Biochemist: A phenylalanine sits among acidic side chains on our target, a DUF4259 domain-containing protein from Planctomycetia.

The target sequence is: MGYWGVKSYEEDDADFALDAGFERVHGAVYLQLMDDRDPTPLEEVQRRLADRRTLAAALNALANEFQGRPLEEYDDDQRISYCGVVVRHVECGVVPPRAVRDRALRWLQEETVEWDDPAARRRRLAWEIELLRRTAVVEIEEDTAPLPDADAPASESSRRE

The starting minibinder, of 81 residues, is: GLEDLLEYLTPEEAEAIRFIMERRGIEYKQERVRRVLRDYARYQRGEVDGDSLEGIAIRRKNRRLIEKALYKLAEWLARNQ

Co-folded model of the target and the binder:
């Protein structure tokens, strides 16, 4: 815990989940920006590419890392990883689903700080809590809602092409 | 095994990877670590074009893994010195 910093996503599971999520959604675009021979800073790449699809893909990657453990059974470290993925996406301007934001916010508020630098973690934790508290939310996962038939007249009700 | 994968790393890097792999309670991280190292072994054997997207991803994932392992070992040594 706290392997290279005090932010909720500065640890191994969140880091791998974010990487997996961005790669799944953006593929070659993500990999080319991350090329170590012509790098764009990671924070900038994430800011450019984060969206609700990368949030969902990263949370799914995290769930796979935990072998499908139910969310209510996540331990303290797994909760921090979940919160890290959510916090990073909100930092990048992504509007999370209400349930996802509410869970992350609750888990941050319930954290027992057991870090090497607890004062630094408490300052960062307070900032992350306030970030999630003030963010807008989506009431339903609209970008993942089941779509009608693929050949339905998209966006128009009575026109045929 | 793990030691076969470590032959593609420097001695310092290999020591750091052994350290994180020997810590209990990170079982699913161990398989992720092995996958990263297995891909890097393929890369080092010349089986992946370094200019390809796959080569970029393999090299980057290995670098990030090593940096974190070195950080964890250094942190442990500082705490236990």
């Amino acid at each position: 815990m706290g392997y290279w910093g005090v932010k909720s996503y500065e640890e191994d599971d969140a880091d791998f989940a974010l990487d997996a999520g961005f790669e799944r959604v953006h593929g070659a675009v993500y990999l080319q920006l991350m090329d170590d021979r012509d790098p764009t800073p990671l924070e900038e790449v994430q800011r450019r590419l984060a969206d609700r699809r990368t949030l969902a893909a990263a949370l799914n990657a995290l769930a796979n890392e935990f072998q499908g453990r139910p969310l209510e059974e996540y331990d303290d470290d797994q909760r921090i990883s979940y919160c890290g993925v959510v916090v990073r996406h909100v930092e990048c301007g992504v509007v999370p689903p209400r349930a996802v934001r509410d869970r992350a916010l609750r888990w941050l508020q319930e954290e027992t700080v057991e870090w090497d630098d607890p004062a630094a973690r408490r300052r960062r934790l307070a900032w992350e809590i306030e970030l999630l508290r003030r963010t807008a939310v989506v009431e339903i996962e609209e970008d993942t809602a089941p779509l009608p038939d693929a050949d339905a007249p998209a966006s128009e009700s009575s026109r045929r092409e | 095994g793990l030691e076969d994968l470590l032959e593609y790393l420097t001695p310092e890097e290999a020591e750091a990877i052994r350290f994180i792999m020997e810590r209990r309670g990170i079982e699913y991280k161990q398989e992720r670590v092995r996958r990263v190292l297995r891909d890097y072994a393929r890369y080092q054997r010349g089986e992946v074009d370094g200019d390809s997207l796959e080569g970029i991803a393999i090299r980057r994932k290995n670098r990030r893994l090593i940096e974190k392992a070195l950080y964890k070992l250094a942190e442990w040594l500082a705490r236990n010195q």

How do they meet?

Structural biologist: Every structure and binding outcome here is computed, with nothing measured. The binder's helix 3 sets Arg32 against that phenylalanine, target Phe16, while helix 4 runs along the site. Each variant is built on the best design so far, the reference, and compared with it.

Biochemist: Is the variant with binder arginine 32 to glutamate and glutamate 75 to phenylalanine a stronger binder than the reference?

Structural biologist: No, it is predicted to be far weaker. Arg32 forms salt bridges with target Asp13 and Glu65, which would probably repel glutamate. Removing Glu75 might ease repulsion from target Asp116, but the variant cannot be placed reliably.

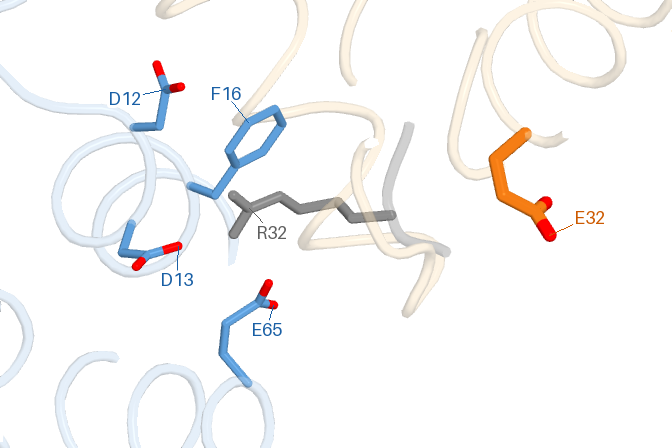
Arginine 32 to glutamate, overlaid on the reference pose, with the old side chain gray, the new one orange, and target residues including Asp13, Phe16 and Glu65 blue. These views use one predicted model apiece and draw its polar contacts as dashes; some don't hold up in repeat predictions, and the text doesn't count them.

Biochemist: Would arginine 32 to isoleucine, leucine 53 to methionine and arginine 60 to leucine make binding weaker or stronger?

Structural biologist: Weaker, the prediction says, with no dependable pose. Hydrophobic side chains cannot replace the salt bridges of Arg32, or that of Arg60 with target Asp19. The effect of changing Leu53, which rests on target Ala28, Leu31 and Gln32, cannot be separated out.

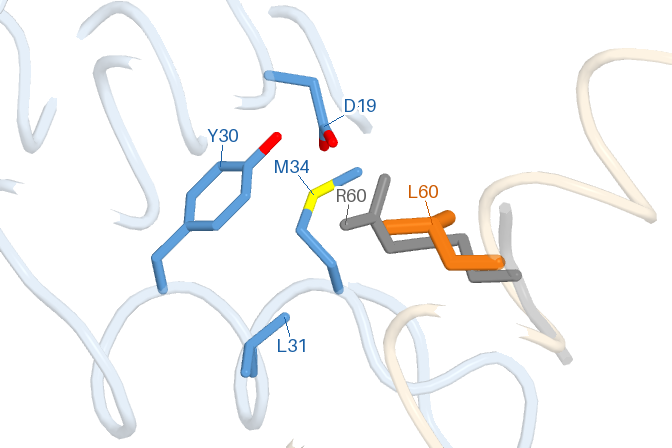
Arginine 60 to leucine, near target Asp19, Tyr30 and Met34.

Biochemist: After glycine 50 to proline, does the binder hold the target more or less avidly?

Structural biologist: More avidly, it seems from the model, so this becomes the reference. Either residue only grazes target Arg37, so contacts don't explain the gain. Proline may stiffen the loop before helix 4.

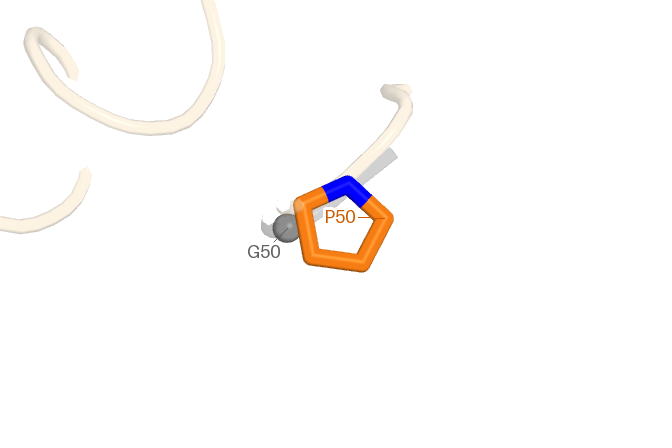
Glycine 50 to proline, with no target residue close enough to draw.

Biochemist: Do arginine 24 to glutamate, arginine 32 to lysine and alanine 57 to leucine make a stronger binder?

Structural biologist: No, a much weaker one is predicted, its placement uncertain. Lysine keeps the charge but may not span target Asp13 and Glu65 as arginine does. Leucine could crowd target Leu31, where Ala57 fits. Binder Arg24, in a loop, has no steady contact in this reference.

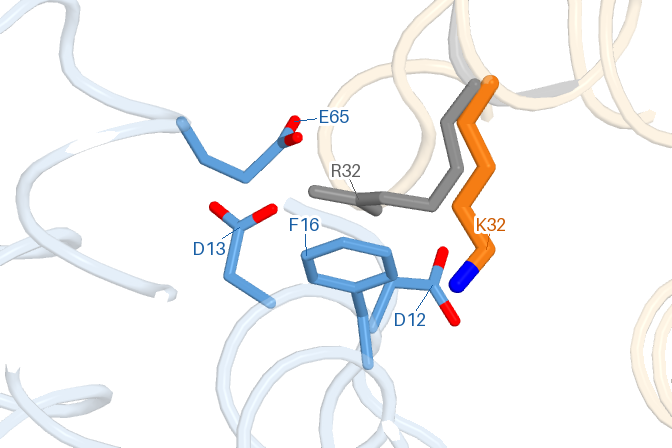
Arginine 32 to lysine, overlaid on the reference pose near target Asp13, Phe16 and Glu65.

Biochemist: Does combining leucine 5 to isoleucine, arginine 34 to glutamate and arginine 59 to proline improve binding, or is it a liability?

Structural biologist: It's a large predicted liability, and no trustworthy complex emerges. Binder Leu5 and Arg34 make no lasting target contact, whereas Arg59 pairs with target Asp35 and Asp36. Proline removes that charge and probably distorts helix 4.

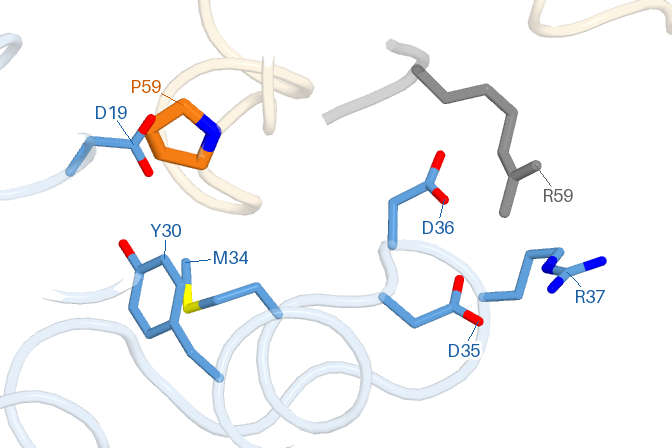
Arginine 59 to proline, overlaid on the reference pose near target Asp35, Asp36 and Arg37.

Biochemist: Is the variant with lysine 29 to leucine, arginine 35 to asparagine and lysine 61 to tyrosine predicted to be the better binder?

Structural biologist: No, predicted far worse, without a clear pose. In the reference, Lys29 touches target Met1, while Arg35 and Lys61 pair with target Glu65 and Glu23, respectively. Shedding so much positive charge probably suits this acidic surface poorly.

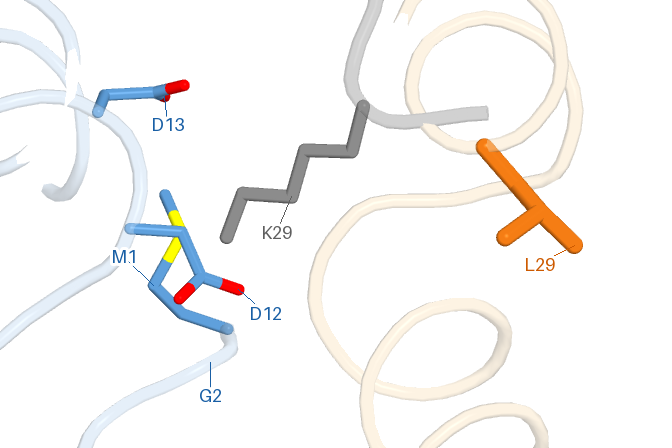
Lysine 29 to leucine, overlaid on the reference pose near target Met1, Asp12 and Asp13.

Biochemist: Do isoleucine 20 to valine and lysine 29 to arginine give a stronger binder than the reference?

Structural biologist: Yes, stronger by prediction, and both carry forward. Position 29 trades its contact with target Met1 for a salt bridge to Asp13, plausibly through arginine's longer reach, while binder Leu53 leaves target Gln32. Position 20, in helix 2, has no steady target contact either way, though valine may still contribute.

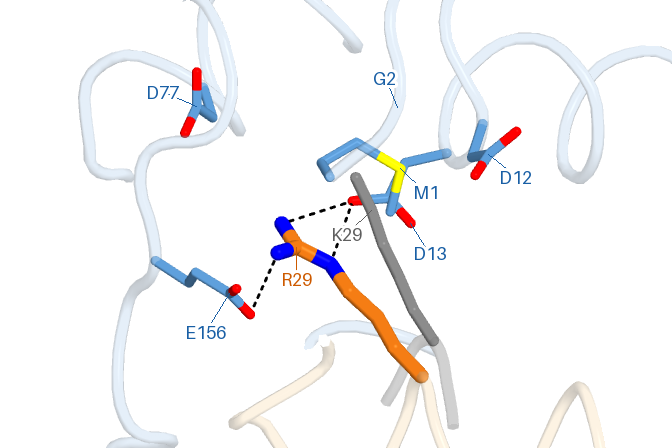
Lysine 29 to arginine, near target Met1, Asp12 and Asp13.

Biochemist: Would arginine 32 to lysine, isoleucine 56 to asparagine and lysine 68 to tyrosine weaken binding or strengthen it?

Structural biologist: Weaken it greatly, most likely; the prediction settles on no arrangement. Besides altering Arg32, this replaces Ile56, which lies against target Asp35, and Lys68, which leans on target Trp4 and pairs with Asp12 and Asp15. Tyrosine cannot supply that charge pairing.

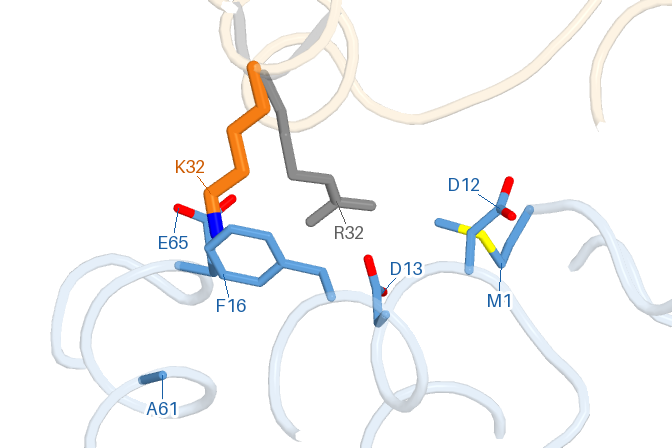
Arginine 32 to lysine, overlaid on the reference pose near target Asp12, Asp13, Phe16 and Glu65.

Biochemist: After arginine 64 to methionine, tyrosine 71 to tryptophan and lysine 72 to leucine, is binding more or less avid?

Structural biologist: More avid in the model, making this the reference. Met64 gives up a salt bridge to target Asp15 but nestles against Asp15, Phe16 and Asp19. Trp71 offers target Trp4 a broader ring, and Leu72 touches target Gly2 where lysine hydrogen-bonds to the Tyr3 backbone.

Elsewhere, binder Val36 reaches target Phe16, Arg60 hydrogen-bonds to target Tyr30, and Lys61 pairs with target Asp19, although Lys68 loses target Asp12. Closer packing may outweigh the lost polar contacts, but no substitution can take sole credit.

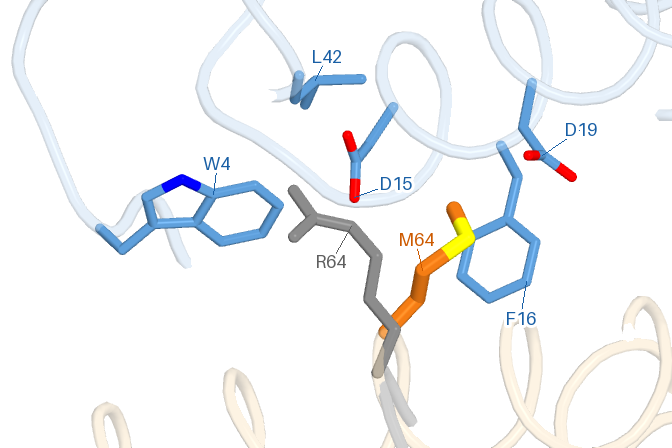
Arginine 64 to methionine, near target Asp15, Phe16 and Asp19.

Biochemist: Is the variant with arginine 60 to valine, methionine 64 to arginine and tryptophan 71 to tyrosine a stronger binder?

Structural biologist: No, it's probably weaker, as modelled. Val60 touches target Met34 and Asp35 but loses arginine's bonds to Asp19 and Tyr30. Arg64 pairs with target Asp15 and Asp19, and Tyr71 still meets target Trp4. The binder shifts, gaining contact with target Met1 while helix 3 loses some packing against target Asp13, Phe16 and Glu65, perhaps a poor exchange.

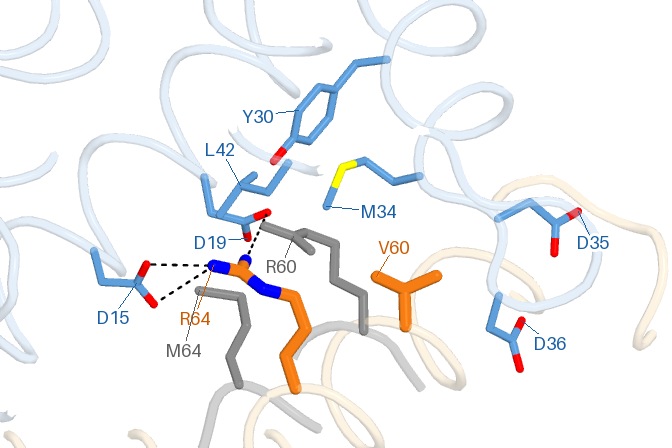
Arginine 60 to valine and methionine 64 to arginine, near target Asp15, Asp19, Tyr30 and Met34.

Biochemist: Does leucine 53 to isoleucine with leucine 65 to tyrosine improve binding, or is it a liability?

Structural biologist: It's a severe liability in the prediction. Ile53 keeps target Ala28 and Leu31 and adds Gln32, but position 65 leaves target Phe16 for Met1. Binder Val36 and Met64 also lose Phe16, and Arg60 loses target Tyr30. The bulkier, more polar tyrosine may disrupt the packing around that ring.

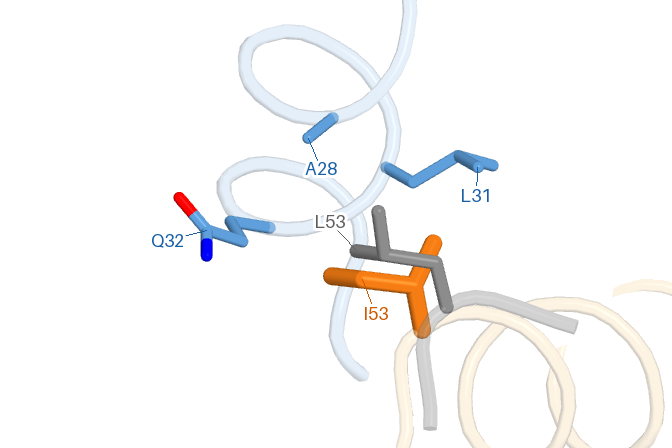
Leucine 53 to isoleucine, near target Ala28, Leu31 and Gln32.

Biochemist: Is leucine 53 to proline alone predicted to give the better binder?

Structural biologist: No, predicted comparable, so the reference stays. Proline loses target Ala28 and only brushes Leu31, suggesting that this packing matters little. Its place near the start of helix 4 may make proline tolerable.

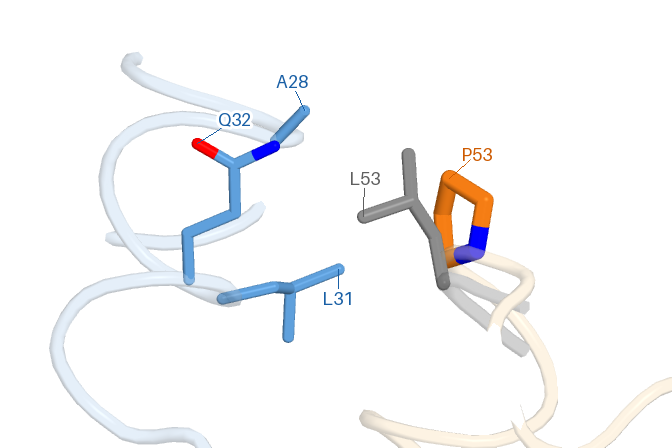
Leucine 53 to proline, near target Ala28, Leu31 and Gln32.

Biochemist: Do arginine 29 to tryptophan and tryptophan 71 to serine give a stronger binder than the reference?

Structural biologist: No, it is computed to be weaker. Trp29 merely skims target Asp12 and Asp13, without arginine's salt bridge, and little Ser71 no longer reaches target Trp4. Binder Leu72 and Arg79 also lose packing against target Gly2 and Asp116, respectively. Either substitution could be responsible.

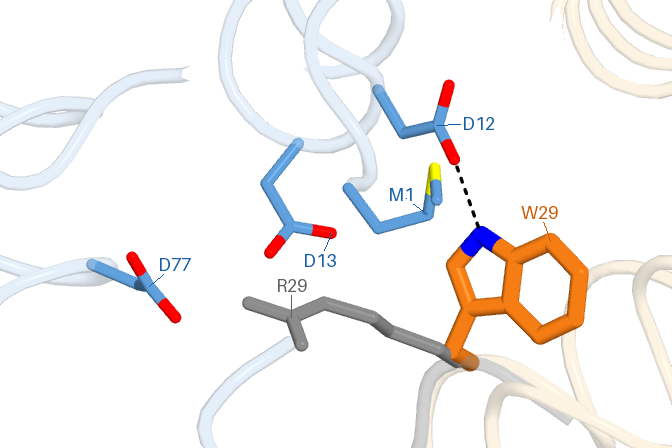
Arginine 29 to tryptophan, near target Asp12 and Asp13.

Biochemist: Would leucine 53 to valine, isoleucine 56 to tyrosine and lysine 68 to aspartate leave binding weaker or stronger?

Structural biologist: Far weaker is the expectation, with the pose unresolved. Aspartate would face target Asp15 with a like charge where Lys68 forms a salt bridge. Tyrosine may also be too large for Ile56's place against target Leu31 and Asp35.

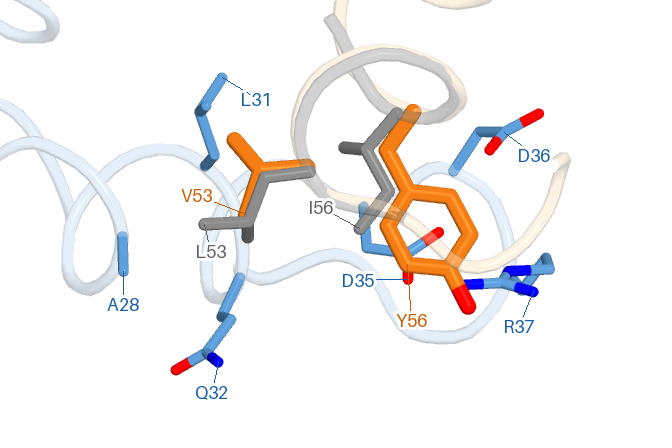
Isoleucine 56 to tyrosine and leucine 53 to valine, overlaid on the reference pose near target Ala28, Leu31 and Asp35.

Biochemist: After arginine 59 to tyrosine and methionine 64 to tryptophan, does it bind more or less avidly?

Structural biologist: Much less avidly, by a prediction that finds no convincing fit. Tyrosine forfeits the salt bridges to target Asp35 and Asp36, and rigid tryptophan may not fit where flexible methionine lies against target Phe16.

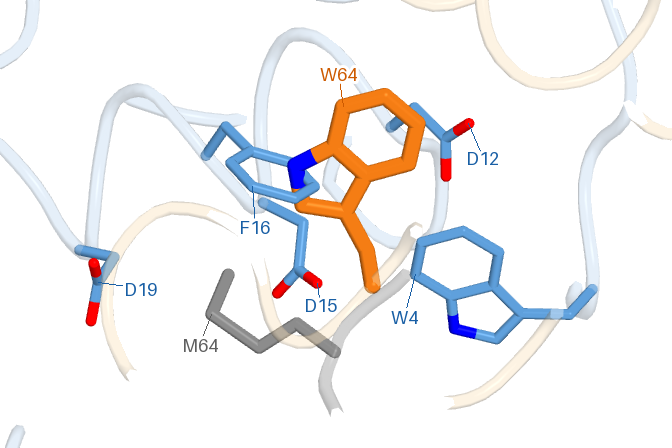
Methionine 64 to tryptophan, overlaid on the reference pose near target Asp15, Phe16 and Asp19.

Biochemist: Do arginine 60 to tyrosine and methionine 64 to asparagine make a stronger binder?

Structural biologist: No, a far weaker one is predicted, and its contacts are uncertain. Tyrosine cannot keep Arg60's salt bridge to target Asp19, and short, polar asparagine probably covers target Phe16 poorly.

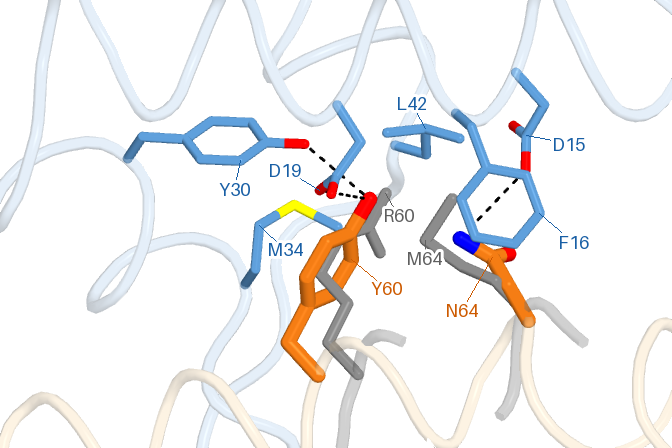
Arginine 60 to tyrosine and methionine 64 to asparagine, near target Phe16, Asp19 and Tyr30.

Biochemist: Which design comes out best overall?

Structural biologist: The one carrying isoleucine 20 to valine, lysine 29 to arginine, glycine 50 to proline, arginine 64 to methionine, tyrosine 71 to tryptophan and lysine 72 to leucine. It is predicted to bind far better than the start, with a confidently modelled interface.

Its sequence is: GLEDLLEYLTPEEAEAIRFVMERRGIEYRQERVRRVLRDYARYQRGEVDPDSLEGIAIRRKNRMLIEKALWLLAEWLARNQ

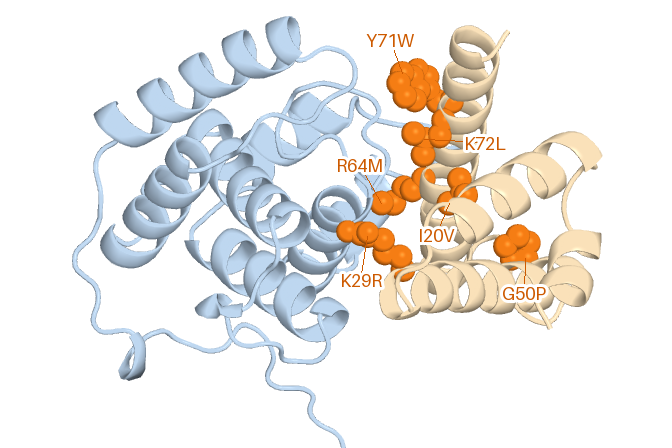
The final complex, with the target pale blue, the binder pale orange and side chains that differ from the start as orange spheres.

Biochemist: What does this target want from a binder?

Structural biologist: The predictions favor positive side chains facing its acids: binder Arg29, Arg32 and Arg35 toward target Asp13 and Glu65, Arg59 toward target Asp35 and Asp36, Arg60 and Lys61 toward target Asp19 and Glu23, and Lys68 toward target Asp15. They also favor moderately sized hydrophobic residues, binder Val36, Met64 and Leu65, around target Phe16, a broad aromatic at position 71 against target Trp4, and proline at loop position 50. Binder position 53 appears more forgiving.

They disfavor removing or reversing charge at those basic positions, proline within the body of helix 4, and bulky aromatics at positions 56, 64 and 65. Most of those substitutions come in combinations, so the overall pattern is firmer than the verdict on any one position.